# Fitting an antibody to a DUF3606 domain

A glutamate sits near the end of a helix, flanked by an arginine and a leucine, so that negative charge, positive charge and a greasy side chain lie in a row. This stretch belongs to our target, a DUF3606 domain-containing protein from Xanthomonadaceae.

Target sequence: MSRRNPGPEPTPPDTEPVSENVDSRGRPRDPERVDVNDEWELRYWARELGLTEDQLRTAVRELGDLVTRLRQYTPPH

The binder is an antibody Fv, with its heavy and light chains each numbered sequentially.

Starting design: VH: QVQLVESGGGVVQPGRSLRLSCAASGFDVDDGLTHWIRQSPGKGLEWVAIIGFGLGGKYYADSVKGRFTISRDNSKNTLYLQMNSLRAEDTAVYYCAKENLDYSDSDPGMDVWGQGTTVTVSS VL: DIQMTQSPSTLSTSVGDRVTITCRASQSVSNFLAWYQQKPGKAPKLLIYKASSLQSGVPSRFSGSGSGTEFTLTISSLQPDDFATYYCQQPALKTTFGQGTKLEIK

Modelled complex:
């Protein structure tokens, strides 16, 4: 019976959630595009852009995923 | 083949209105980001307006906000620019230009342009 | 708004010369910078997107570099067809263009 190999060794403890989309400095690996399907990125970019998570999802649906464009998004009232 | 064709330009007096059309073929106009860009003698290229994907918002340059309205008719696959209260400084060649789009994999840059339609605003 | 400033405004050059045109953004645009070529009476033609990616059908003598606020377009060996006006563009939502660089025969 085959078993999966163990994953890499655990990293040293840190208190931040782990996402494959996060670099070693706690920033998105892709600073140019938002992945709204990654929970960590959604939270990060919503906070960074001053939007709710729902507003950010709407902005991406309307304008695409480029951060430089999303900075110019104006939520409807 | 992807094409954009502008129409509706002409000579008008200040304060009058014109409506420009941008007929798209080879792609659905509601699945792309298509801009209005103008070029005046001596001023170079100036962005005018965009309408976003789907039910997307409308965004305008400060110089035209409140006077120009962008819209889309999906049944005719056509973008419009309604230009009201025209001024001499609105004199330009008006282009529509399409970005290369998939909103999850877009590469910014306007890879398809129409040939433009000329608007002249003079007394 | 992000202001784009090109230099020089006009450049007199000869066939075979190496040409460099620069573009400065008033704030960082990351690598989202496009370059266009325009000949009189024609629409602009996309040359470079994402600062350094060559658009399909554009000759390899054209190249782009830079990130953040400083960008260059280079033509490695100028050909007669390259005399035109060149524009940089930051393609944010409220996109802005540089004022243009006219490349003239010396």
């Amino acid at each position: 019976m085959s078993r999966r190999n163990p994953g890499p060794e655990p990293t040293p403890p840190d208190t931040e959630p782990v996402s494959e989309n996060v670099d070693s400095r706690g920033r998105p690996r892709d600073p140019e595009r938002v992945d709204v399907n990654d929970e960590w990125e959604l939270r990060y970019w919503a906070r960074e852009l001053g939007l709710t998570e729902d507003q950010l999802r709407t902005a991406v649906r309307e304008l695409g995923d480029l951060v430089t464009r999303l900075r110019q998004y104006t939520p409807p009232h | 083949q992807v094409q954009l064709v502008e129409s509706g330009g002409g000579v008008v007096q200040p304060g009058r209105s014109l409506r420009l059309s941008c007929a798209a073929s080879g792609f659905d106009v509601d699945d792309g980001l298509t801009h209005w860009i103008r070029q005046s003698p001596g001023k170079g290229l100036e962005w005018v307006a965009i309408i976003g994907f789907g039910l997307g918002g409308k965004y305008y340059a400060d110089s035209v906000k409140g006077r120009f309205t962008i819209s889309r008719d999906n049944s005719k696959n056509t973008l419009y620019l309604q230009m009201n209260s025209l001024r001499a400084e609105d004199t330009a060649v008006y282009y529509c230009a399409k970005e290369n789009l998939d909103y999850s994999d877009s590469d910014p840059g306007m890879d398809v342009w129409g040939q433009g339609t000329t608007v002249t605003v003079s007394s | 708004d992000i202001q784009m400033t090109q230099s020089p405004s006009t450049l007199s050059t000869s066939v075979g010369d190496r040409v460099t045109i620069t573009c400065r953004a008033s704030q960082s645009v990351s690598n989202f910078l496009a370059w266009y070529q325009q000949k009189p009476g024609k629409a602009p033609k996309l040359l470079i997107y994402k600062a350094s990616s060559l658009q399909s059908g554009v000759p390899s003598r054209f190249s782009g570099s830079g990130s953040g606020t400083e960008f260059t377009l280079t033509i490695s060996s100028l050909q007669p067809d390259d005399f035109a006006t060149y524009y940089c563009q930051q393609p944010a939502l409220k996109t802005t263009f540089g004022q243009g660089t006219k490349l003239e025969i010396k």

Nothing here is measured in a laboratory: the structures and all effects on binding are computed. Each mutant is built on, and compared with, the best design so far, called the reference. The first reference is the starting design, which cannot be placed reliably on the target.

## 1. Heavy D105R and P108D

With heavy D105R and P108D, the mutant is predicted to bind worse. These replacements reverse one charge in CDR-H3 and trade a rigid proline for an acid. Neither design has a trustworthy placement, so contacts cannot explain the difference.

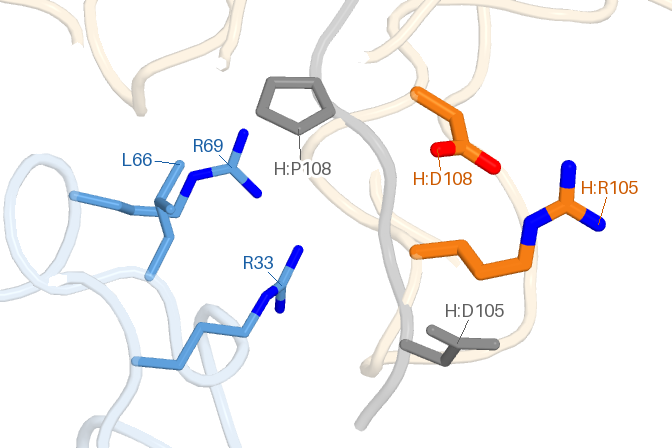
Heavy D105R and P108D near target R33, L66 and R69, with old side chains in gray, new ones in orange and target residues in blue. Only one of the repeated predictions is pictured each time, with dashes for its possible hydrogen bonds; some don't hold up in repeat predictions, and the text doesn't count them.

## 2. Heavy T34M and G56I

Heavy T34M and G56I leave predicted binding about the same. Both add hydrophobic bulk, in CDR-H1 and CDR-H2 respectively, but the antibody's position remains uncertain. The reference stays.

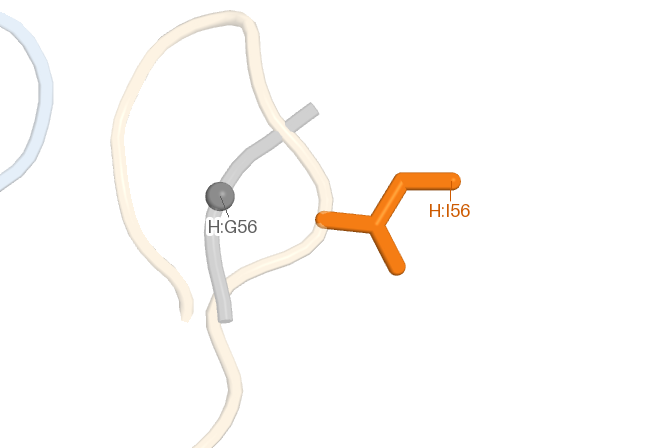
Heavy G56I, with the old binder laid onto the new pose and no target residue close enough to draw.

## 3. Heavy P108I and light K94R

The modelled interface deteriorates with heavy P108I and light K94R. The first removes the proline ring from CDR-H3, while the second keeps a positive charge in CDR-L3. There are still no dependable contacts to interpret.

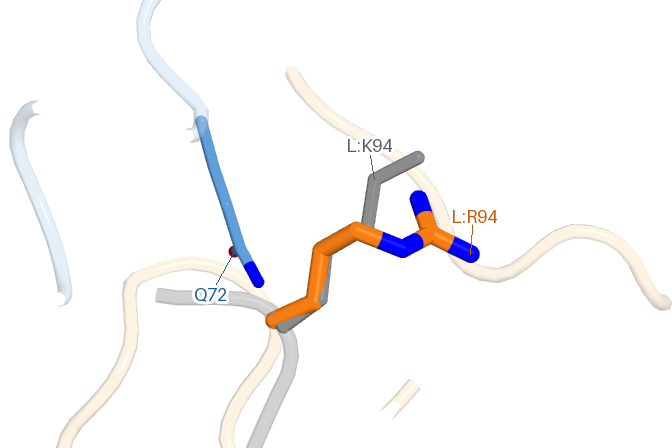
Light K94R beside target Q72.

## 4. Heavy E99Q and light K94H

Pairing heavy E99Q with light K94H gives worse predicted binding. CDR-H3 loses a negative charge and CDR-L3 most of a positive one. With the docking unresolved, neither change can be tied to a target partner.

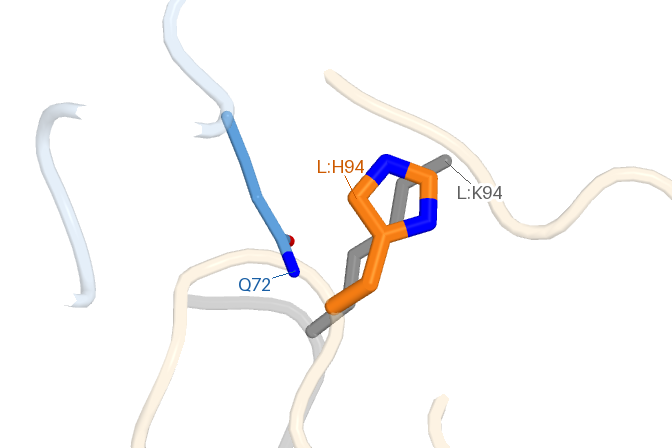
Light K94H beside target Q72.

## 5. Heavy Y59E, S104G and P108N

Heavy Y59E, S104G and P108N together are predicted to bind worse. An aromatic ring in CDR-H2 becomes an acid, and CDR-H3 probably grows more flexible. Every mutant so far that removes heavy P108 fares worse, though each carries other changes and none docks convincingly.

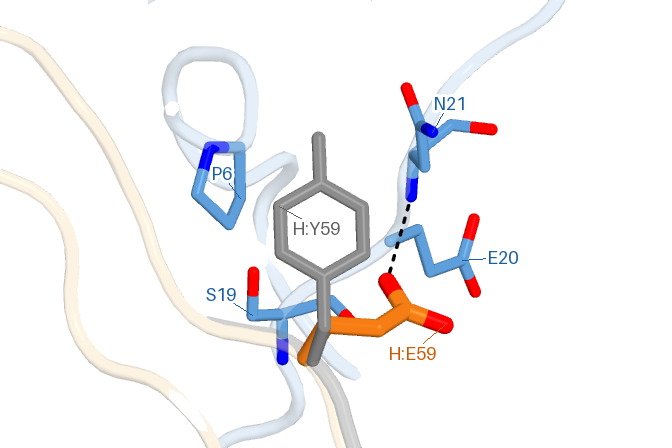
Heavy Y59E near target P6, S19, E20 and N21, with the old binder laid onto the new pose.

## 6. Light N31S and K94G

When light N31S and K94G shorten side chains in CDR-L1 and CDR-L3, the modelled interface deteriorates. Arginine, histidine and glycine at light 94 have now all accompanied losses. That hints at a preference for lysine, without contacts to support it.

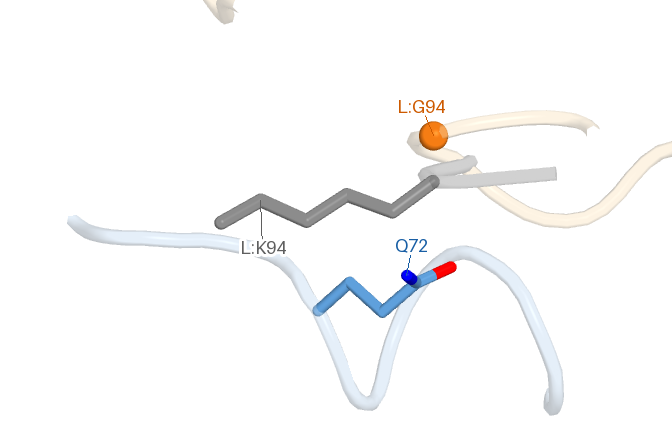
Light K94G beside target Q72.

## 7. Heavy L33G and G56L

The mutant carrying heavy L33G and G56L is predicted to bind worse. It removes a leucine from CDR-H1 and adds one to CDR-H2. Its placement is too uncertain to suggest why, and the starting design remains the reference.

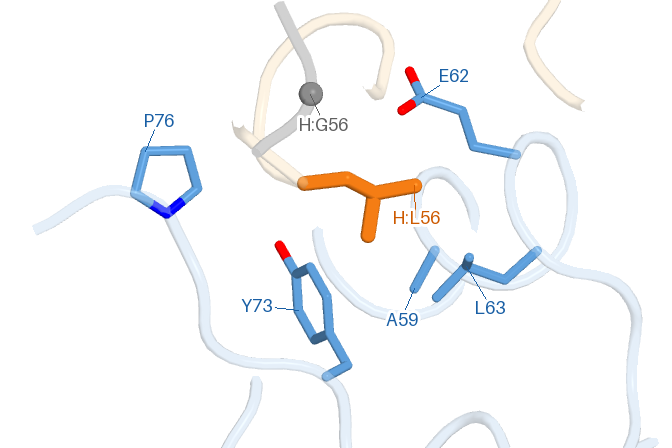
Heavy G56L near target A59, E62, L63, Y73 and P76, with the old binder laid onto the new pose.

## 8. Heavy G56I and G57I

With heavy G56I and G57I, the modelled interface improves greatly, and this mutant becomes the reference. The antibody now takes up a defined position. Both CDR-H2 isoleucines hydrogen-bond through their backbones to target E62 and rest against it, and heavy I57 also reaches target L63 and Y73.

Isoleucine offers hydrophobic surface and restricts a backbone that glycine leaves loose, so it may both cover this patch and hold the loop around the glutamate. G56I brings no gain in mutant 2, which points toward I57 or the pair, although G57I is never tried alone.

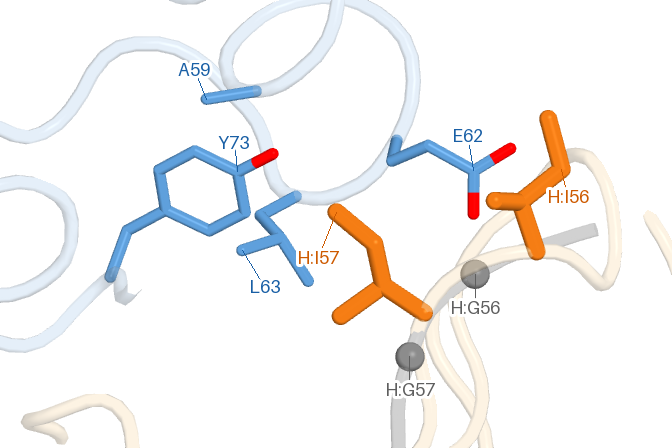
Heavy G57I and G56I with target A59, E62, L63 and Y73.

## 9. Heavy F53Q and light F32Y

Predicted binding holds about level with heavy F53Q and light F32Y, so the reference stays. In CDR-H2, glutamine gives up the ring's contact with target E62 but keeps the hydrogen bond between their backbones. In CDR-L1, tyrosine lies against target E32 and L66 just as phenylalanine does. The backbone of heavy 53 may matter more than its ring.

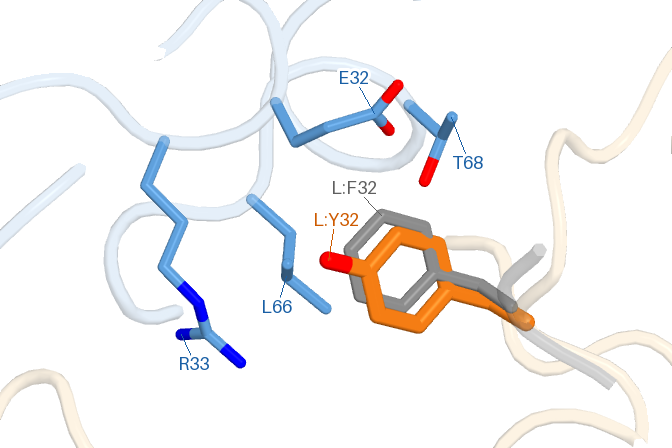
Light F32Y with target E32, R33, L66 and T68.

## 10. Heavy I57L and D107P, light L93V

Combining heavy I57L, heavy D107P and light L93V makes the modelled interface deteriorate. Leucine at heavy 57 keeps the same partners as isoleucine. Proline at heavy 107, however, loses the CDR-H3 salt bridge to target R33. The shorter valine in CDR-L3 still meets target L63, R69 and Q72 but no longer reaches Y73. Either loss could contribute.

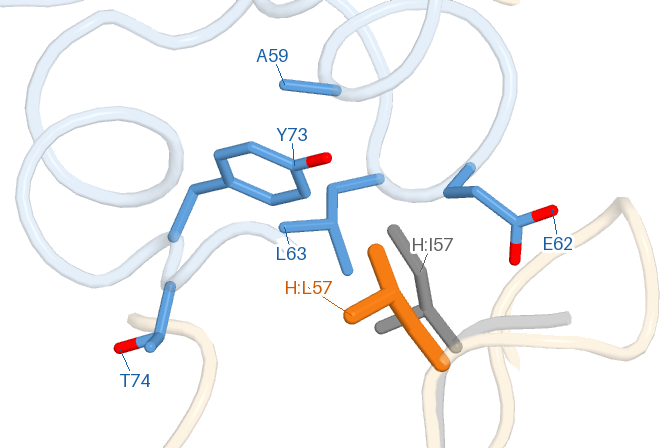
Heavy I57L with target A59, E62, L63, Y73 and T74.

## 11. Heavy D30S, G54D and D107E

Heavy D30S, G54D and D107E yield a mutant predicted to bind better, and all three carry forward into the new reference. Heavy D54 in CDR-H2 keeps the glycine's backbone hydrogen bond to target E62 and adds a salt bridge to target R61, at the price of bringing its charge near that of E62.

Heavy E107 only grazes target R33, where aspartate forms a salt bridge, and heavy 30 in CDR-H1 has no lasting contact either way. The new bridge to R61 is a plausible source of the gain, but it is not isolated.

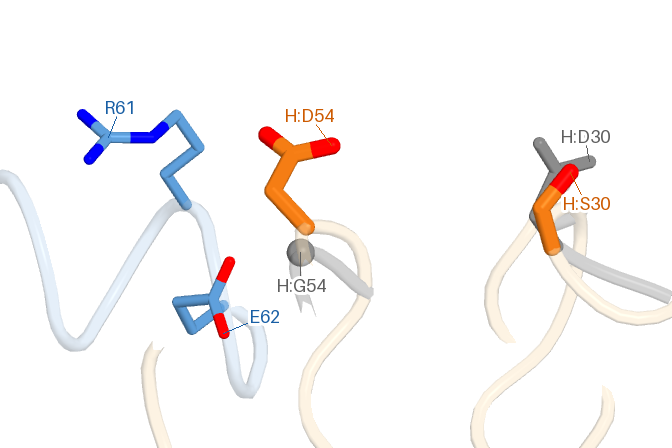
Heavy G54D and D30S, with target R61 and E62.

## 12. Heavy L33V and L55G

The modelled interface improves with heavy L33V and L55G, making this mutant the reference. In CDR-H1, valine gives up the leucine's contact with target L63 and just brushes E62. In CDR-H2, glycine preserves the backbone hydrogen bond to target E62.

The gains appear in CDR-H3: heavy Y103 settles against target R61, and the backbones of heavy D105 and S106 hydrogen-bond to target D65. Smaller side chains may let the loops seat differently, an indirect effect that cannot be assigned to either replacement.

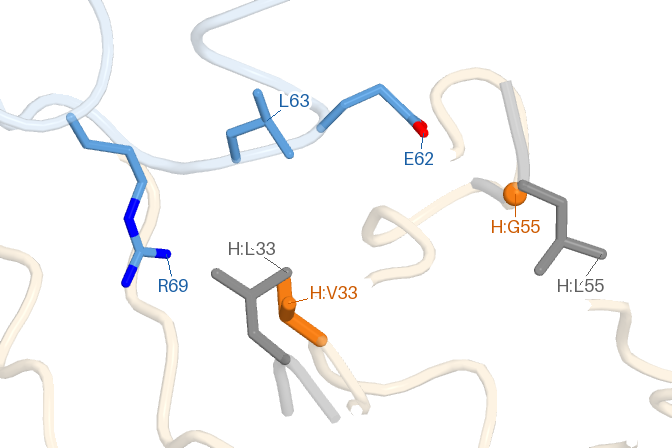
Heavy L33V and L55G with target E62, L63 and R69.

## 13. Heavy F53S and P108D

Introducing heavy F53S and P108D leads to worse predicted binding. Serine loses the ring's contact with target E62, keeps the backbone bond and adds a hydrogen bond to the backbone of target R61. Aspartate abandons the proline's contact with target L66 and scarcely reaches R33.

Heavy V33 gains contact with target L63, but heavy D105 and S106 lose hydrogen bonds to target D65. Since mutant 9 tolerates losing the ring, the likelier cause is the missing proline, which may brace CDR-H3.

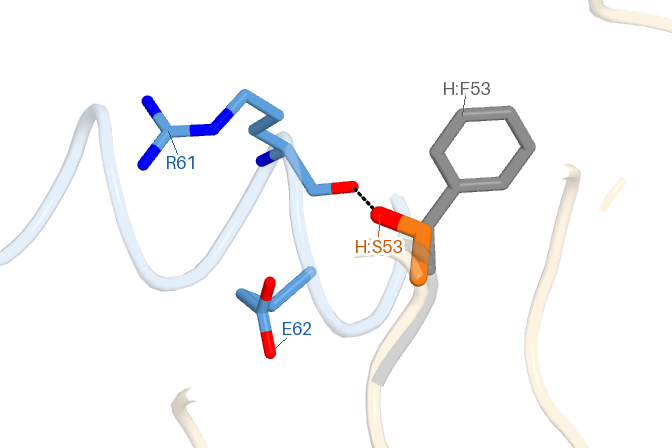
Heavy F53S with target R61 and E62.

## 14. Heavy K58Q, N100Y and S106P

Heavy K58Q, N100Y and S106P make little difference to predicted binding and are not kept. Positions 58 in CDR-H2 and 100 in CDR-H3 make no sustained target contact before or after. Proline at 106 retains a backbone bond to target R33 but loses the serine's bonds to D65 and its contact with L66. Heavy D105 also lets go of target D65.

The contacts do not explain the level outcome, which cautions against treating the D65 bonds as essential.

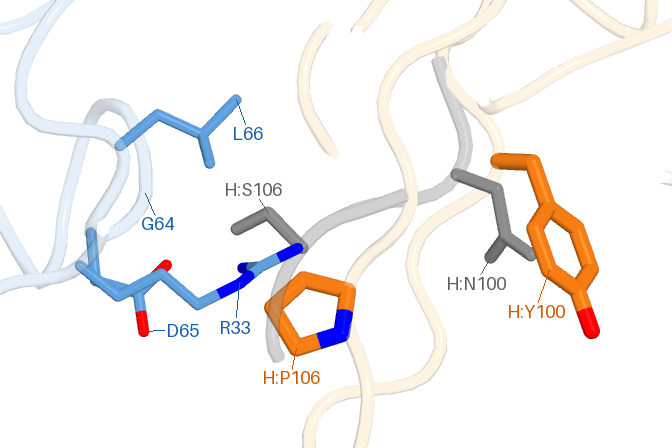
Heavy S106P and N100Y with target R33, G64, D65 and L66.

## 15. Heavy I57P and P108I, light N31R

With heavy I57P, heavy P108I and light N31R, the mutant is predicted to bind far worse. It no longer docks reliably. In the reference, heavy I57 lies against target T58, A59, E62, L63 and Y73, heavy P108 meets target L66, and light N31 skims target E32.

Proline lacks the backbone NH with which I57 probably bonds to E62. That makes I57P a strong suspect, although heavy P108 is lost too.

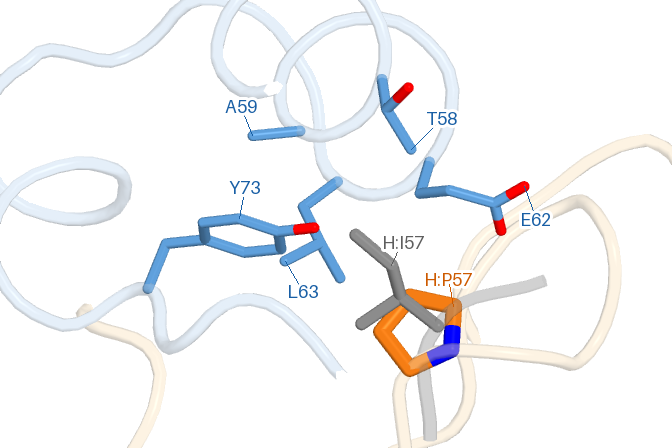
Heavy I57P with target T58, A59, E62, L63 and Y73.

## 16. Heavy G52Y and S106L, light L93F

The modelled interface deteriorates sharply under heavy G52Y, heavy S106L and light L93F. No credible placement remains. In the reference, heavy G52 in CDR-H2 sits at the edge of target E62 and L63, heavy S106 bonds to target R33 and D65, and light L93 nestles among target L63, R69, Q72 and Y73. All three replacements add bulk at the interface, so crowding is a reasonable inference.

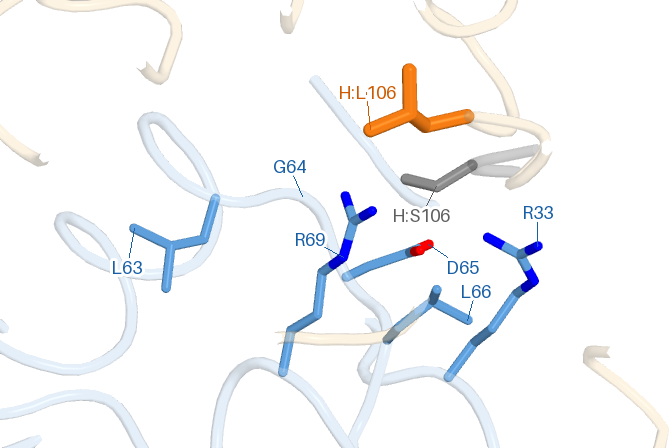
Heavy S106L with target R33, L63, G64, D65, L66 and R69.

## 17. Heavy S106G, light P91N and L93N

Far worse binding is predicted for heavy S106G with light P91N and L93N. The antibody again loses its defined position. Glycine removes the hydroxyl that bonds to target D65. In CDR-L3, one asparagine replaces a proline whose backbone bonds to target R69, and the other puts a polar group where leucine meets target L63 and Y73. Looser loops and lost hydrophobic contact may both contribute.

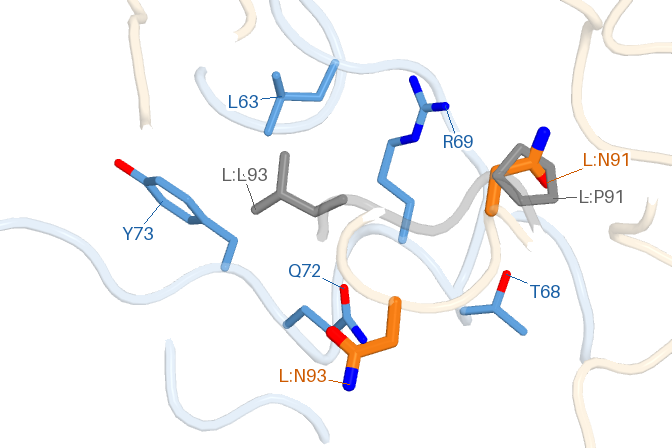
Light L93N and P91N with target L63, T68, R69, Q72 and Y73, the mutant laid onto the earlier design's pose.

## 18. Heavy Y59H and light A92V

Heavy Y59H and light A92V are predicted to bind worse. Tyrosine in CDR-H2 hydrogen-bonds to the backbones of target Q72 and T74 and leans on Y73, whereas the shorter histidine loses those bonds and hardly meets Y73. In CDR-L3, valine presses on target T68, where alanine only brushes T68, R69 and Q72. The tyrosine's lost reach seems the likelier cost.

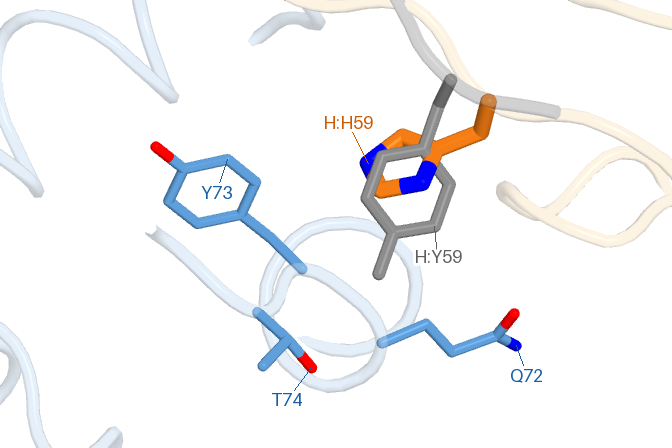
Heavy Y59H with target Q72, Y73 and T74.

## The resulting design

Mutant 12 is the best overall, carrying heavy D30S, L33V, G54D, L55G, G56I, G57I and D107E with an unchanged light chain. It is predicted to bind far better than the starting design, with moderate confidence in the modelled interface.

Final design: VH: QVQLVESGGGVVQPGRSLRLSCAASGFDVSDGVTHWIRQSPGKGLEWVAIIGFDGIIKYYADSVKGRFTISRDNSKNTLYLQMNSLRAEDTAVYYCAKENLDYSDSEPGMDVWGQGTTVTVSS VL: DIQMTQSPSTLSTSVGDRVTITCRASQSVSNFLAWYQQKPGKAPKLLIYKASSLQSGVPSRFSGSGSGTEFTLTISSLQPDDFATYYCQQPALKTTFGQGTKLEIK

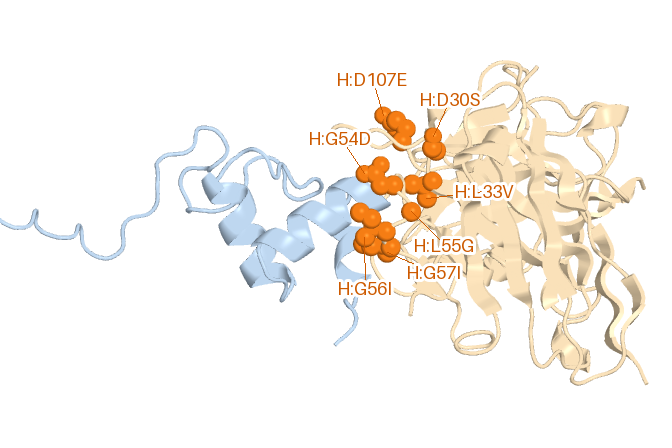
The whole final complex, with the target in pale blue, the binder in pale orange and side chains that differ from the start as orange spheres.

## What the predictions favor

The predictions favor a CDR-H2 that holds target E62 through the backbones of heavy 53 to 57. Around it, they favor isoleucines at heavy 56 and 57, the latter covering target L63 and Y73, an acid at heavy 54 facing target R61, and small residues at heavy 33 and 55. Tyrosine at heavy 59 and leucine at light 93 have the reach to meet target Q72 and Y73.

In CDR-H3, the favored design pairs acids at heavy 99 and 105 with target R69 and R33, and sets proline at heavy 108 against target L66, which aromatic light F32 also contacts. Heavy S106 suits target D65, though its hydrogen bonds may be dispensable. In CDR-L3, light P91 bonds to target R69 and light K94 to target Q72, both through their backbones.

The predictions discourage proline at heavy 57, bulk at heavy 52, a shorter side chain at heavy 59, and replacing heavy P108 or light P91, L93 or K94. Because every mutant combines replacements, each of these preferences remains an inference.